Side-chain replacements in a minibinder against a Bacillus wiedmannii acetyltransferase

A tryptophan on a β-strand, set among aliphatic and charged residues, marked the site examined on the target, a GNAT family acetyltransferase from Bacillus wiedmannii. The binder was an 89-residue miniprotein.

Target sequence: MDAYKVKIDHVEYEVEKTLKETNGYVFLVEFAGGSQWVDEDDTREVLFECDECGRETWVEAGTWALNRGFCYSCNCDYEGG

Starting binder sequence: SEVDAARGILTMPFPMSKKTLADLDVVGRFFKAEVVRTRRKAAEVTGFPESDIRAHGTAKRDGKALEVRIRFRFLNPKGLTEALLRLLQ

Here is the predicted structure of the unmutated complex.
């Protein structure tokens, strides 16, 4: 999964790079003063293209849907429900 | 390294070569590993379970160093100041 944007304190920021680690994602985020690495846990929501259906979607940080790279609908189907 | 105990922030410089700082995969993985390690050390120092400690951070390049800034949030705030002071030892 490669994120397009993250939402931090109700403000959207562009994402330059996404890395998936064992304990979640880290993002290289573009700020006015330059790019900084940000832990997924410091973001509220992540905008990406769902790996299953291809739809552009916002998903909350710290969820299984984001961990899998799915929108909420595809994640629900993956979990059998 | 510096501590803002009122806000629960630990700031640490990690000297790195220019070549290493330009390798975004290496830097990103190092940043995440440092956040995980510091949360675990905070739990060891305070005796709180890791589940009671949130450690969130950012990292930016500052000259020939990666500056890692970590904010701690404790579900029980009594240990916050002591944990931050012990992490510097």
């Amino acid at each position: 999964m490669d994120a397009y944007k993250v939402k931090i304190d109700h403000v959207e920021y562009e994402v330059e790079k996404t890395l998936k680690e064992t304990n979640g994602y880290v993002f290289l985020v573009e700020f006015a003063g330059g790019s900084q690495w940000v832990d997924e846990d410091d973001t509220r929501e992540v905008l990406f293209e769902c790996d299953e259906c291809g739809r552009e979607t916002w998903v909350e940080a710290g969820t299984w849907a984001l961990n899998r790279g799915f929108c909420y609908s595809c994640n629900c189907d993956y979990e059998g429900g | 390294s510096e501590v803002d105990a009122a806000r629960g922030i630990l700031t640490m410089p990690f000297p790195m070569s220019k070549k290493t700082l330009a390798d975004l995969d290496v830097v990103g993985r190092f940043f995440k590993a440092e956040v995980v390690r510091t949360r675990r050390k905070a739990a060891e120092v305070t005796g709180f379970p890791e589940s009671d400690i949130r450690a969130h951070g950012t990292a930016k390049r500052d000259g020939k160093a990666l500056e890692v800034r970590i904010r701690f949030r404790f579900l029980n705030p009594k240990g916050l100041t002591e944990a931050l002071l012990r992490l510097l030892q």

All structures and binding effects were model predictions, and experiments might show otherwise. Each round was compared with the parent sequence, the best design up to that point.

The first round put glutamine in place of His56, in the binder's third strand. The starting design had no reliable placement on the target, so no contacts could be assigned to the histidine. The variant showed essentially unchanged predicted binding. Its position was equally uncertain, and it was not kept.

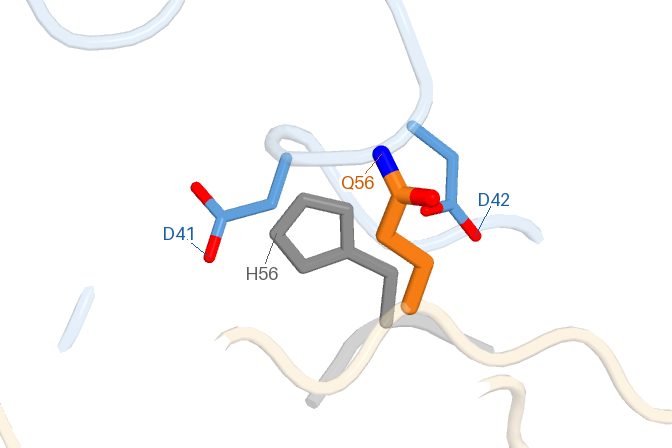
Glutamine in place of His56 near target Asp41 and Asp42, with the old side chain in gray, the new one in orange and target residues in blue. These views use one predicted model apiece and draw its polar contacts as dashes; the description keeps to bonds found in a majority of the models.

The second round put glutamate in place of Asp25, in the binder's second helix, again without known contacts. For this binder, the longer acid was predicted to hinder binding. The complex remained undefined and offered no explanation.

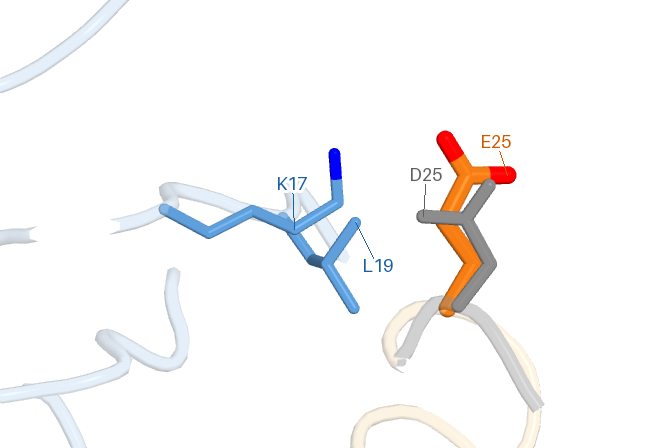
Glutamate in place of Asp25, with target Lys17 and Leu19.

Next came isoleucine in place of Lys32, another residue of that helix with no assignable partners. With this replacement, computed binding came out weaker than for the parent sequence. No dependable pose emerged to show why exchanging a charge for a hydrophobic group had this effect.

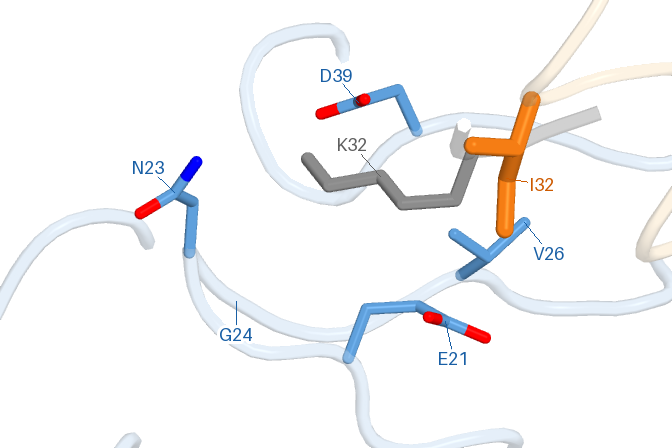
Isoleucine in place of Lys32, with target Glu21, Asn23, Val26 and Asp39.

The fourth round put glutamate in place of Leu84, in the binder's third helix, whose contacts were likewise unknown. The variant showed far better predicted binding and became the parent sequence. The binder now had a defined position on the target, yet Glu84 made no lasting contact there. The effect was presumably indirect, perhaps through the binder's fold or by disfavoring competing orientations.

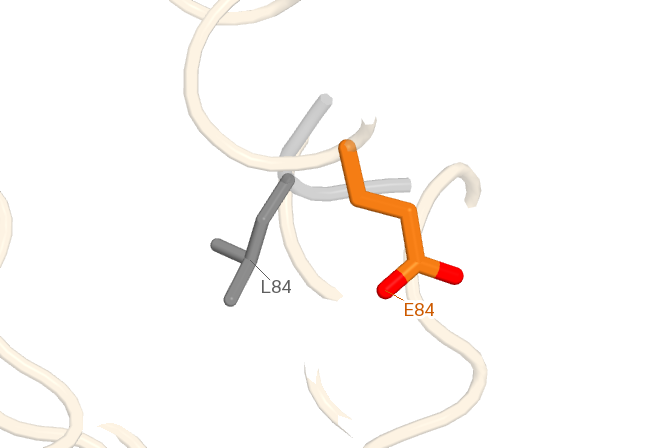
Glutamate in place of Leu84, with no target residue near enough to be drawn.

The fifth round put glutamate in place of Leu24, which lay in the second helix against target Lys17, Leu28 and Trp37. The replacement was predicted to hinder binding. Glu24 still touched Lys17, but lost the other two partners and brought its negative charge close to target Glu16. Lost hydrophobic packing and charge repulsion probably both contributed.

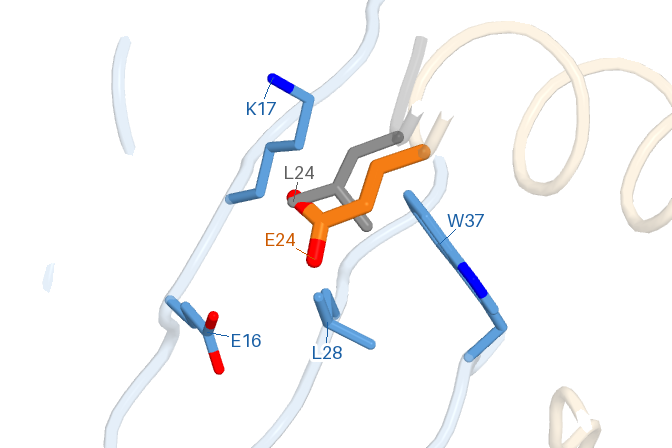
Glutamate in place of Leu24, with target Glu16, Lys17, Leu28 and Trp37.

Histidine was then tested in place of Val35, which rested against target Asp39 from further along the same helix. Modelled binding came out about equal to that of the parent sequence, which was retained. His35 kept the packing and added a hydrogen bond to Asp39, while binder His56 gained contact with target Phe31 and Gln36. However, binder Leu24 left target Trp37, and target Asp39 lost its contact with binder Phe31 and its salt bridge with binder Arg39. These gains and losses may have cancelled.

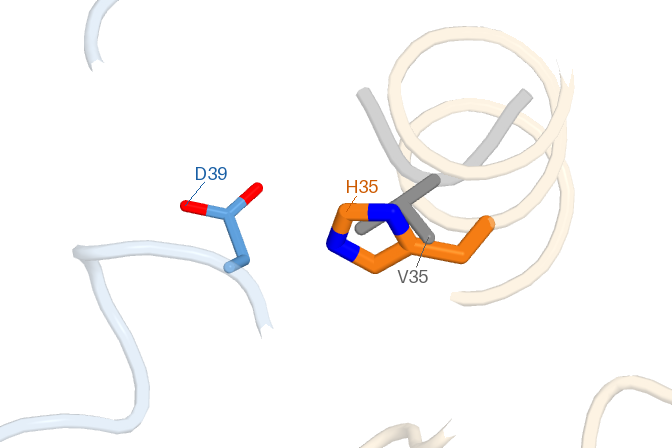
Histidine in place of Val35, with target Asp39.

The seventh round combined histidine in place of Val35 with valine in place of Phe48, a binder loop residue that had no steady partner on the target. The double variant showed better predicted binding, and both replacements were carried forward. The contacts shifted much as before, including the His35 hydrogen bond, except that binder Phe31 was not seen to lose contact with target Asp39. Since histidine alone had been neutral, the gain appeared to need Val48, by itself or with His35. Val48 stayed off the interface, so the contacts left its role unexplained.

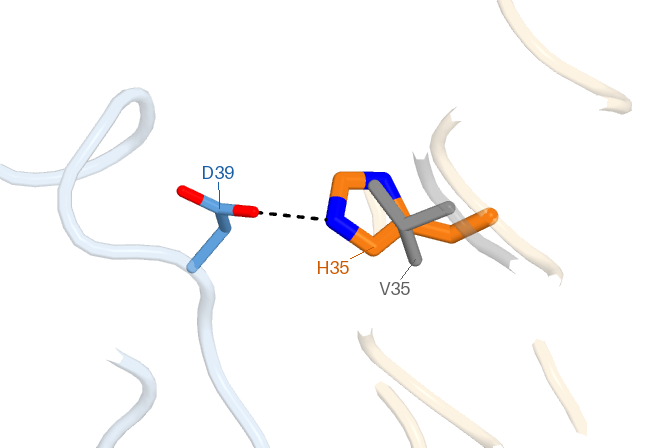
Histidine in place of Val35 in the double variant, with target Asp39.

The eighth round put leucine in place of the binder's Phe31, whose ring extended from the second helix onto target Val26, Trp37 and Val38. For this binder, leucine was predicted to hinder binding severely. The complex could no longer be modelled with confidence. Leucine is also hydrophobic, which suggested that this patch needed the size or flat shape of the ring.

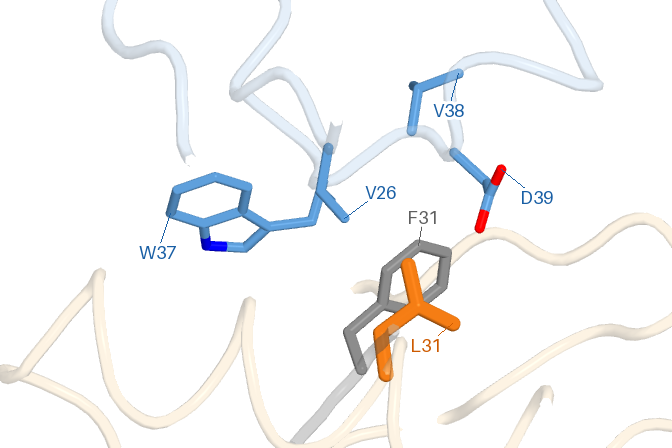
Leucine in place of binder Phe31, with target Val26, Trp37, Val38 and Asp39.

Two replacements in the third strand followed: alanine in place of Gly57, which formed a backbone-to-backbone hydrogen bond with target Trp37, and glutamine in place of Lys60, which had no persistent target contact. Computed binding came out far weaker than for the parent sequence. Ala57 preserved the hydrogen bond and Gln60 remained uninvolved, so the contacts did not account for the loss. Neither replacement could be singled out.

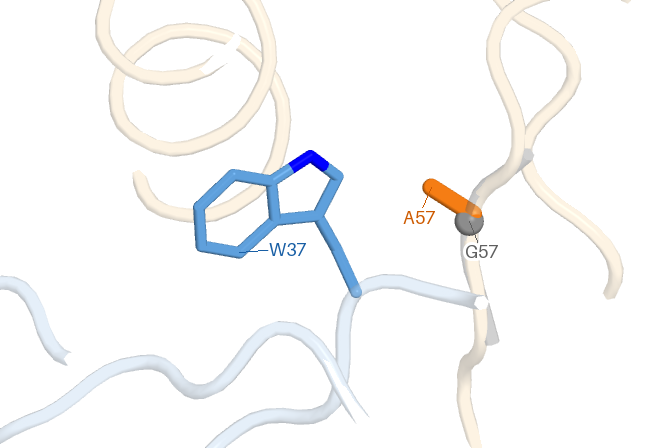
Alanine in place of Gly57, with target Trp37.

The tenth round put glutamine in place of binder Phe31, over target Val26, Trp37 and Val38. The variant showed much poorer predicted binding, and its placement became unreliable. A polar amide is a poor match for valines and a tryptophan, and the similar result with leucine pointed to loss of the aromatic ring as the shared cause.

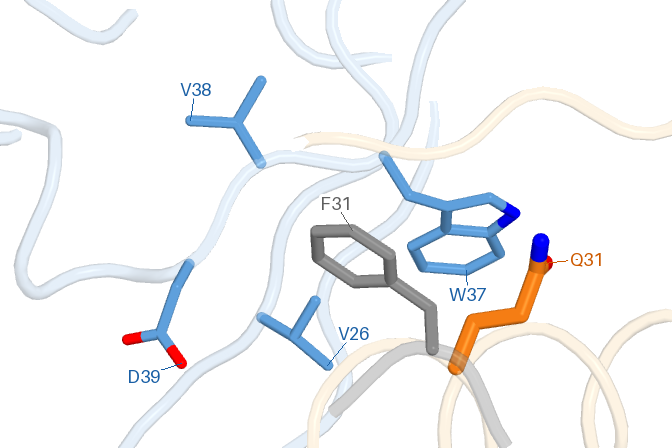
Glutamine in place of binder Phe31, overlaid on the parent's pose, with target Val26, Trp37, Val38 and Asp39.

The eleventh round paired lysine in place of Leu24, then touching target Lys17 and Leu28, with arginine in place of Thr58, which lay against target Gln36. The pair was predicted to hinder binding greatly. Lys24 formed a salt bridge with target Glu16 and stayed on Leu28 but left Lys17, while Arg58 remained against Gln36. Binder Val27 also lost its packing on target Trp37. The new salt bridge apparently did not offset the disturbance, although the two replacements could not be separated.

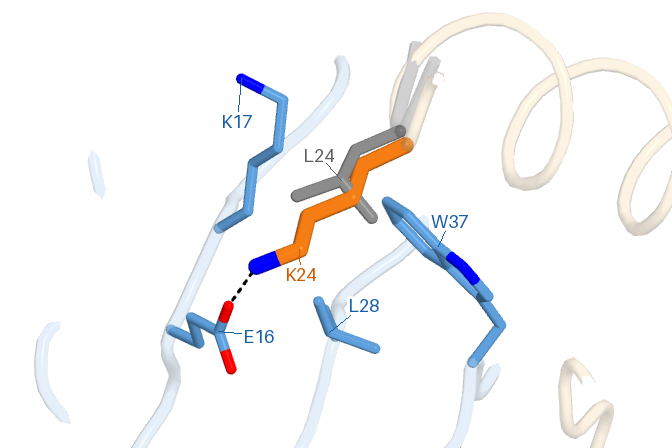
Lysine in place of Leu24, with target Glu16, Lys17, Leu28 and Trp37.

Valine was next tried in place of Asp25, which now formed a salt bridge with target Lys17. With valine, modelled binding came out far weaker than for the parent sequence, and no well-defined complex remained. Valine cannot pair with lysine and is poorly suited to helices. Glutamate had also been unfavorable, though in the poorly placed starting design, so aspartate's short reach may have mattered along with its charge.

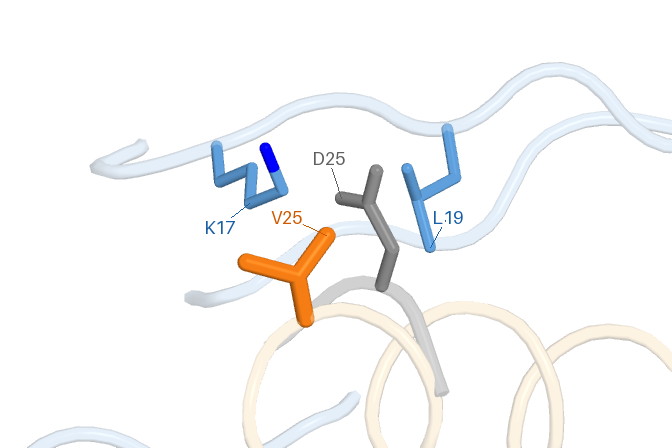
Valine in place of Asp25, overlaid on the parent's pose, with target Lys17 and Leu19.

The thirteenth round put alanine in place of Leu24 and tyrosine in place of Arg54. The leucine had contacted target Lys17 and Leu28, and the arginine, in the third strand, had lain against target Asp42. The variant showed much poorer predicted binding and could not be positioned reliably. Either the smaller hydrophobic group or the loss of positive charge beside an aspartate could have been responsible.

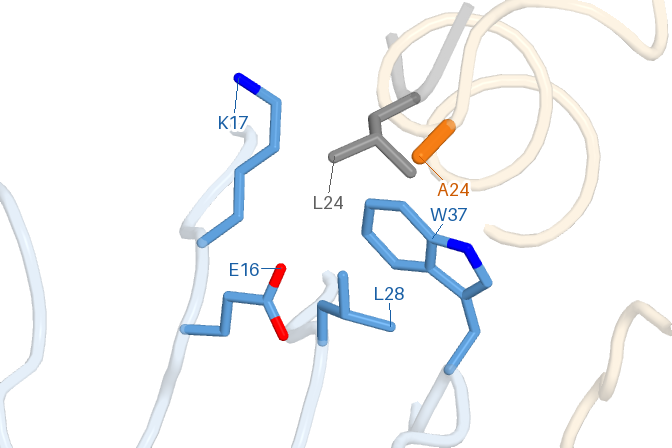
Alanine in place of Leu24, overlaid on the parent's pose, with target Glu16, Lys17, Leu28 and Trp37.

The fourteenth round put asparagine in place of Arg39 and lysine in place of Arg54. Both binder arginines had met Asp42 in a target loop, the first through a salt bridge from the second helix and the second through packing. Together, the replacements were predicted to hinder binding severely, and the pose became uncertain. Asparagine lacks arginine's charge and reach, while lysine keeps the charge without the flat guanidinium group. Their individual effects were unresolved.

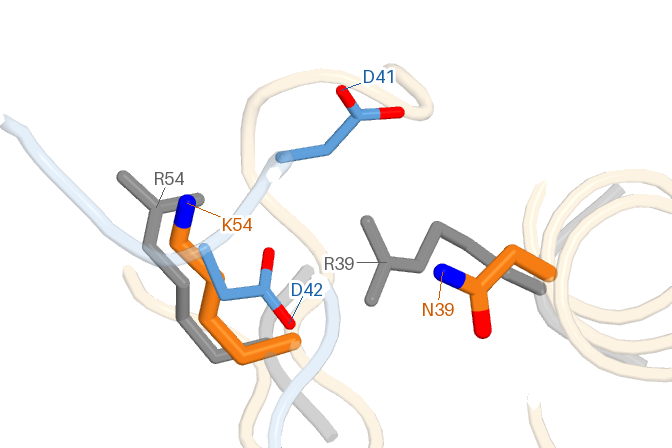
Asparagine in place of Arg39 and lysine in place of Arg54, overlaid on the parent's pose, with target Asp41 and Asp42.

Phenylalanine was then tested in place of His56, which packed against target Phe31, Gln36 and Val38 and hydrogen-bonded to Gln36. Computed binding came out stronger than for the parent sequence, and the replacement was adopted. Phe56 gave up Gln36 entirely but stayed against target Phe31 and Val38. A nonpolar ring probably suited these hydrophobic neighbors well enough to outweigh the lost hydrogen bond.

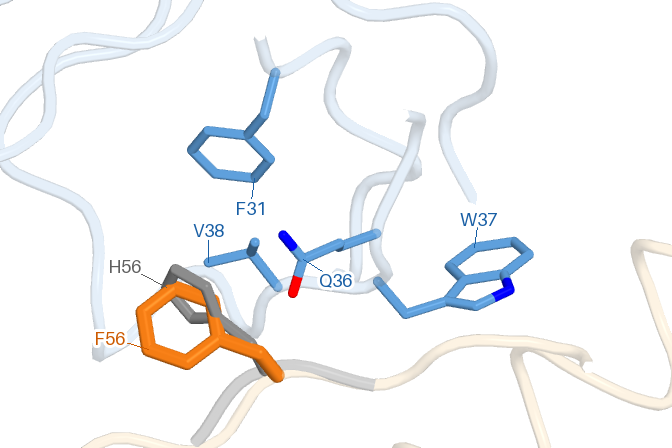
Phenylalanine in place of His56, with target Phe31, Gln36, Trp37 and Val38.

The sixteenth round combined histidine in place of Arg39, the salt-bridge partner of target Asp42, with methionine in place of Phe56, which covered target Phe31 and Val38. The variant showed much poorer predicted binding. His39 made no sustained contact with the target. Met56 retained both partners and added Gln36, and binder Phe31 gained contact with target Asp39. The missing salt bridge, the exchange of a rigid ring for a flexible chain, or both may have outweighed these additions.

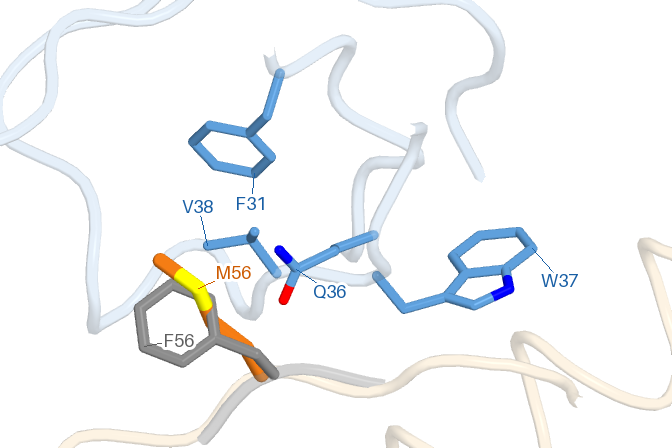
Methionine in place of Phe56, with target Phe31, Gln36, Trp37 and Val38.

The seventeenth round put alanine in place of Lys32 and valine in place of Ala55. The lysine had packed against target Glu21, Asn23, Val26 and Asp39, with a hydrogen bond to the Asn23 backbone and a salt bridge to Asp39. The alanine, in the third strand, had hydrogen-bonded through its backbone to target Asp42. The pair was predicted to hinder binding greatly, leaving no trustworthy pose. Removal of the lysine's network was a plausible cause, consistent with the earlier isoleucine result, but crowding by Val55 could not be excluded.

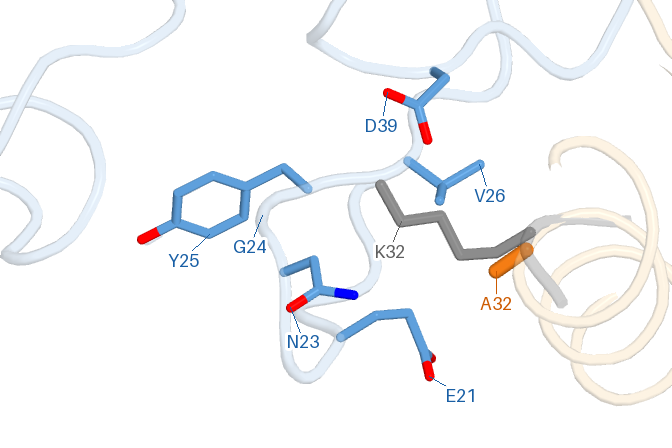
Alanine in place of Lys32, with target Glu21, Asn23, Val26 and Asp39.

The eighteenth round returned to valine in place of Asp25, the partner of target Lys17, now with Phe56 in the binder. Predicted binding came out far weaker than for the parent sequence. The placement was again unreliable, suggesting that the binder still depended on this salt bridge.

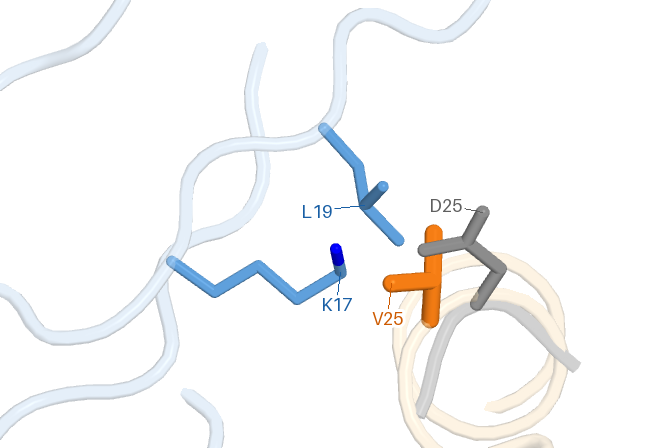
Valine in place of Asp25, overlaid on the pose of the Phe56 parent, with target Lys17 and Leu19.

Leucine in place of binder Phe31 was also retested in this background, where the ring still lay on target Val26, Trp37 and Val38. The variant showed much poorer predicted binding and had no settled position. The ring at binder position 56 evidently could not compensate for the one removed.

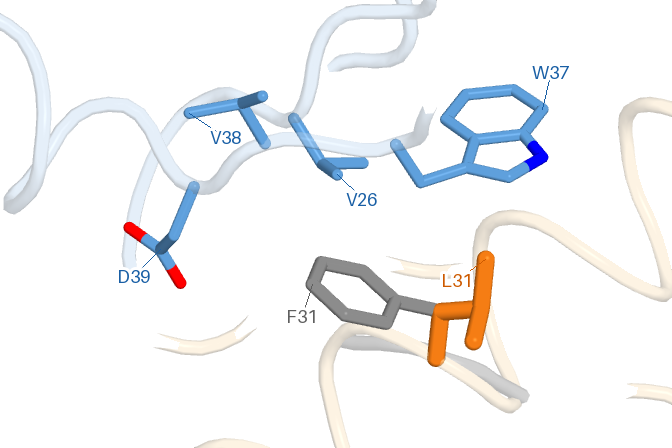
Leucine in place of binder Phe31, overlaid on the pose of the Phe56 parent, with target Val26, Trp37, Val38 and Asp39.

The best design overall carried histidine in place of Val35, valine in place of Phe48, phenylalanine in place of His56 and glutamate in place of Leu84. Its interface was modelled with confidence, and its predicted binding was far better than that of the starting design.

Final binder sequence: SEVDAARGILTMPFPMSKKTLADLDVVGRFFKAEHVRTRRKAAEVTGVPESDIRAFGTAKRDGKALEVRIRFRFLNPKGLTEAELRLLQ

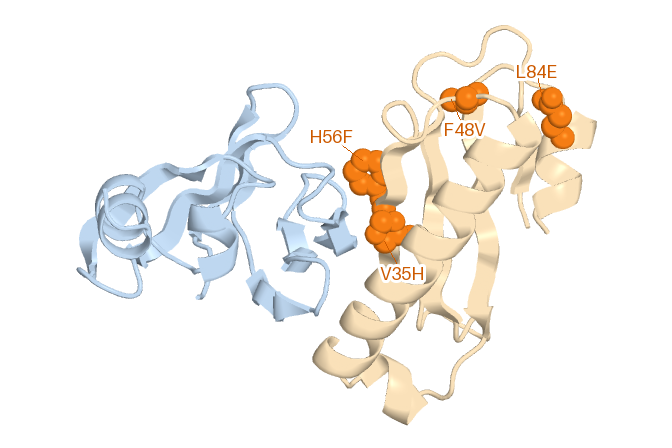
The final complex, with the target in pale blue, the binder in pale orange and the side chains that differ from the start as orange spheres.

Taken together, the predictions favored a hydrophobic center built from the binder's second helix and third strand. Binder Phe31 supplied an aromatic ring for target Val26, Trp37 and Val38, and binder Phe56 supplied another for target Phe31 and Val38. Binder Leu24 and Val27 added aliphatic packing on target Leu28 and Trp37, respectively, while the Gly57 backbone paired with that of Trp37.

Around this center, the favored binder side chains complemented the target's charges: Asp25 for target Lys17, Lys32 and His35 for target Asp39, and Arg39 and Arg54 for target Asp42. Support for the arginines and Gly57 came only from paired replacements, and His35 was neutral alone. Away from the interface, the models preferred Glu84 and, alongside His35, Val48. They argued against removing the ring at binder position 31, altering Asp25, stripping the charge from Lys32, or placing an acid at position 24 beside target Glu16. An added hydrogen bond or salt bridge did not by itself ensure better predicted binding.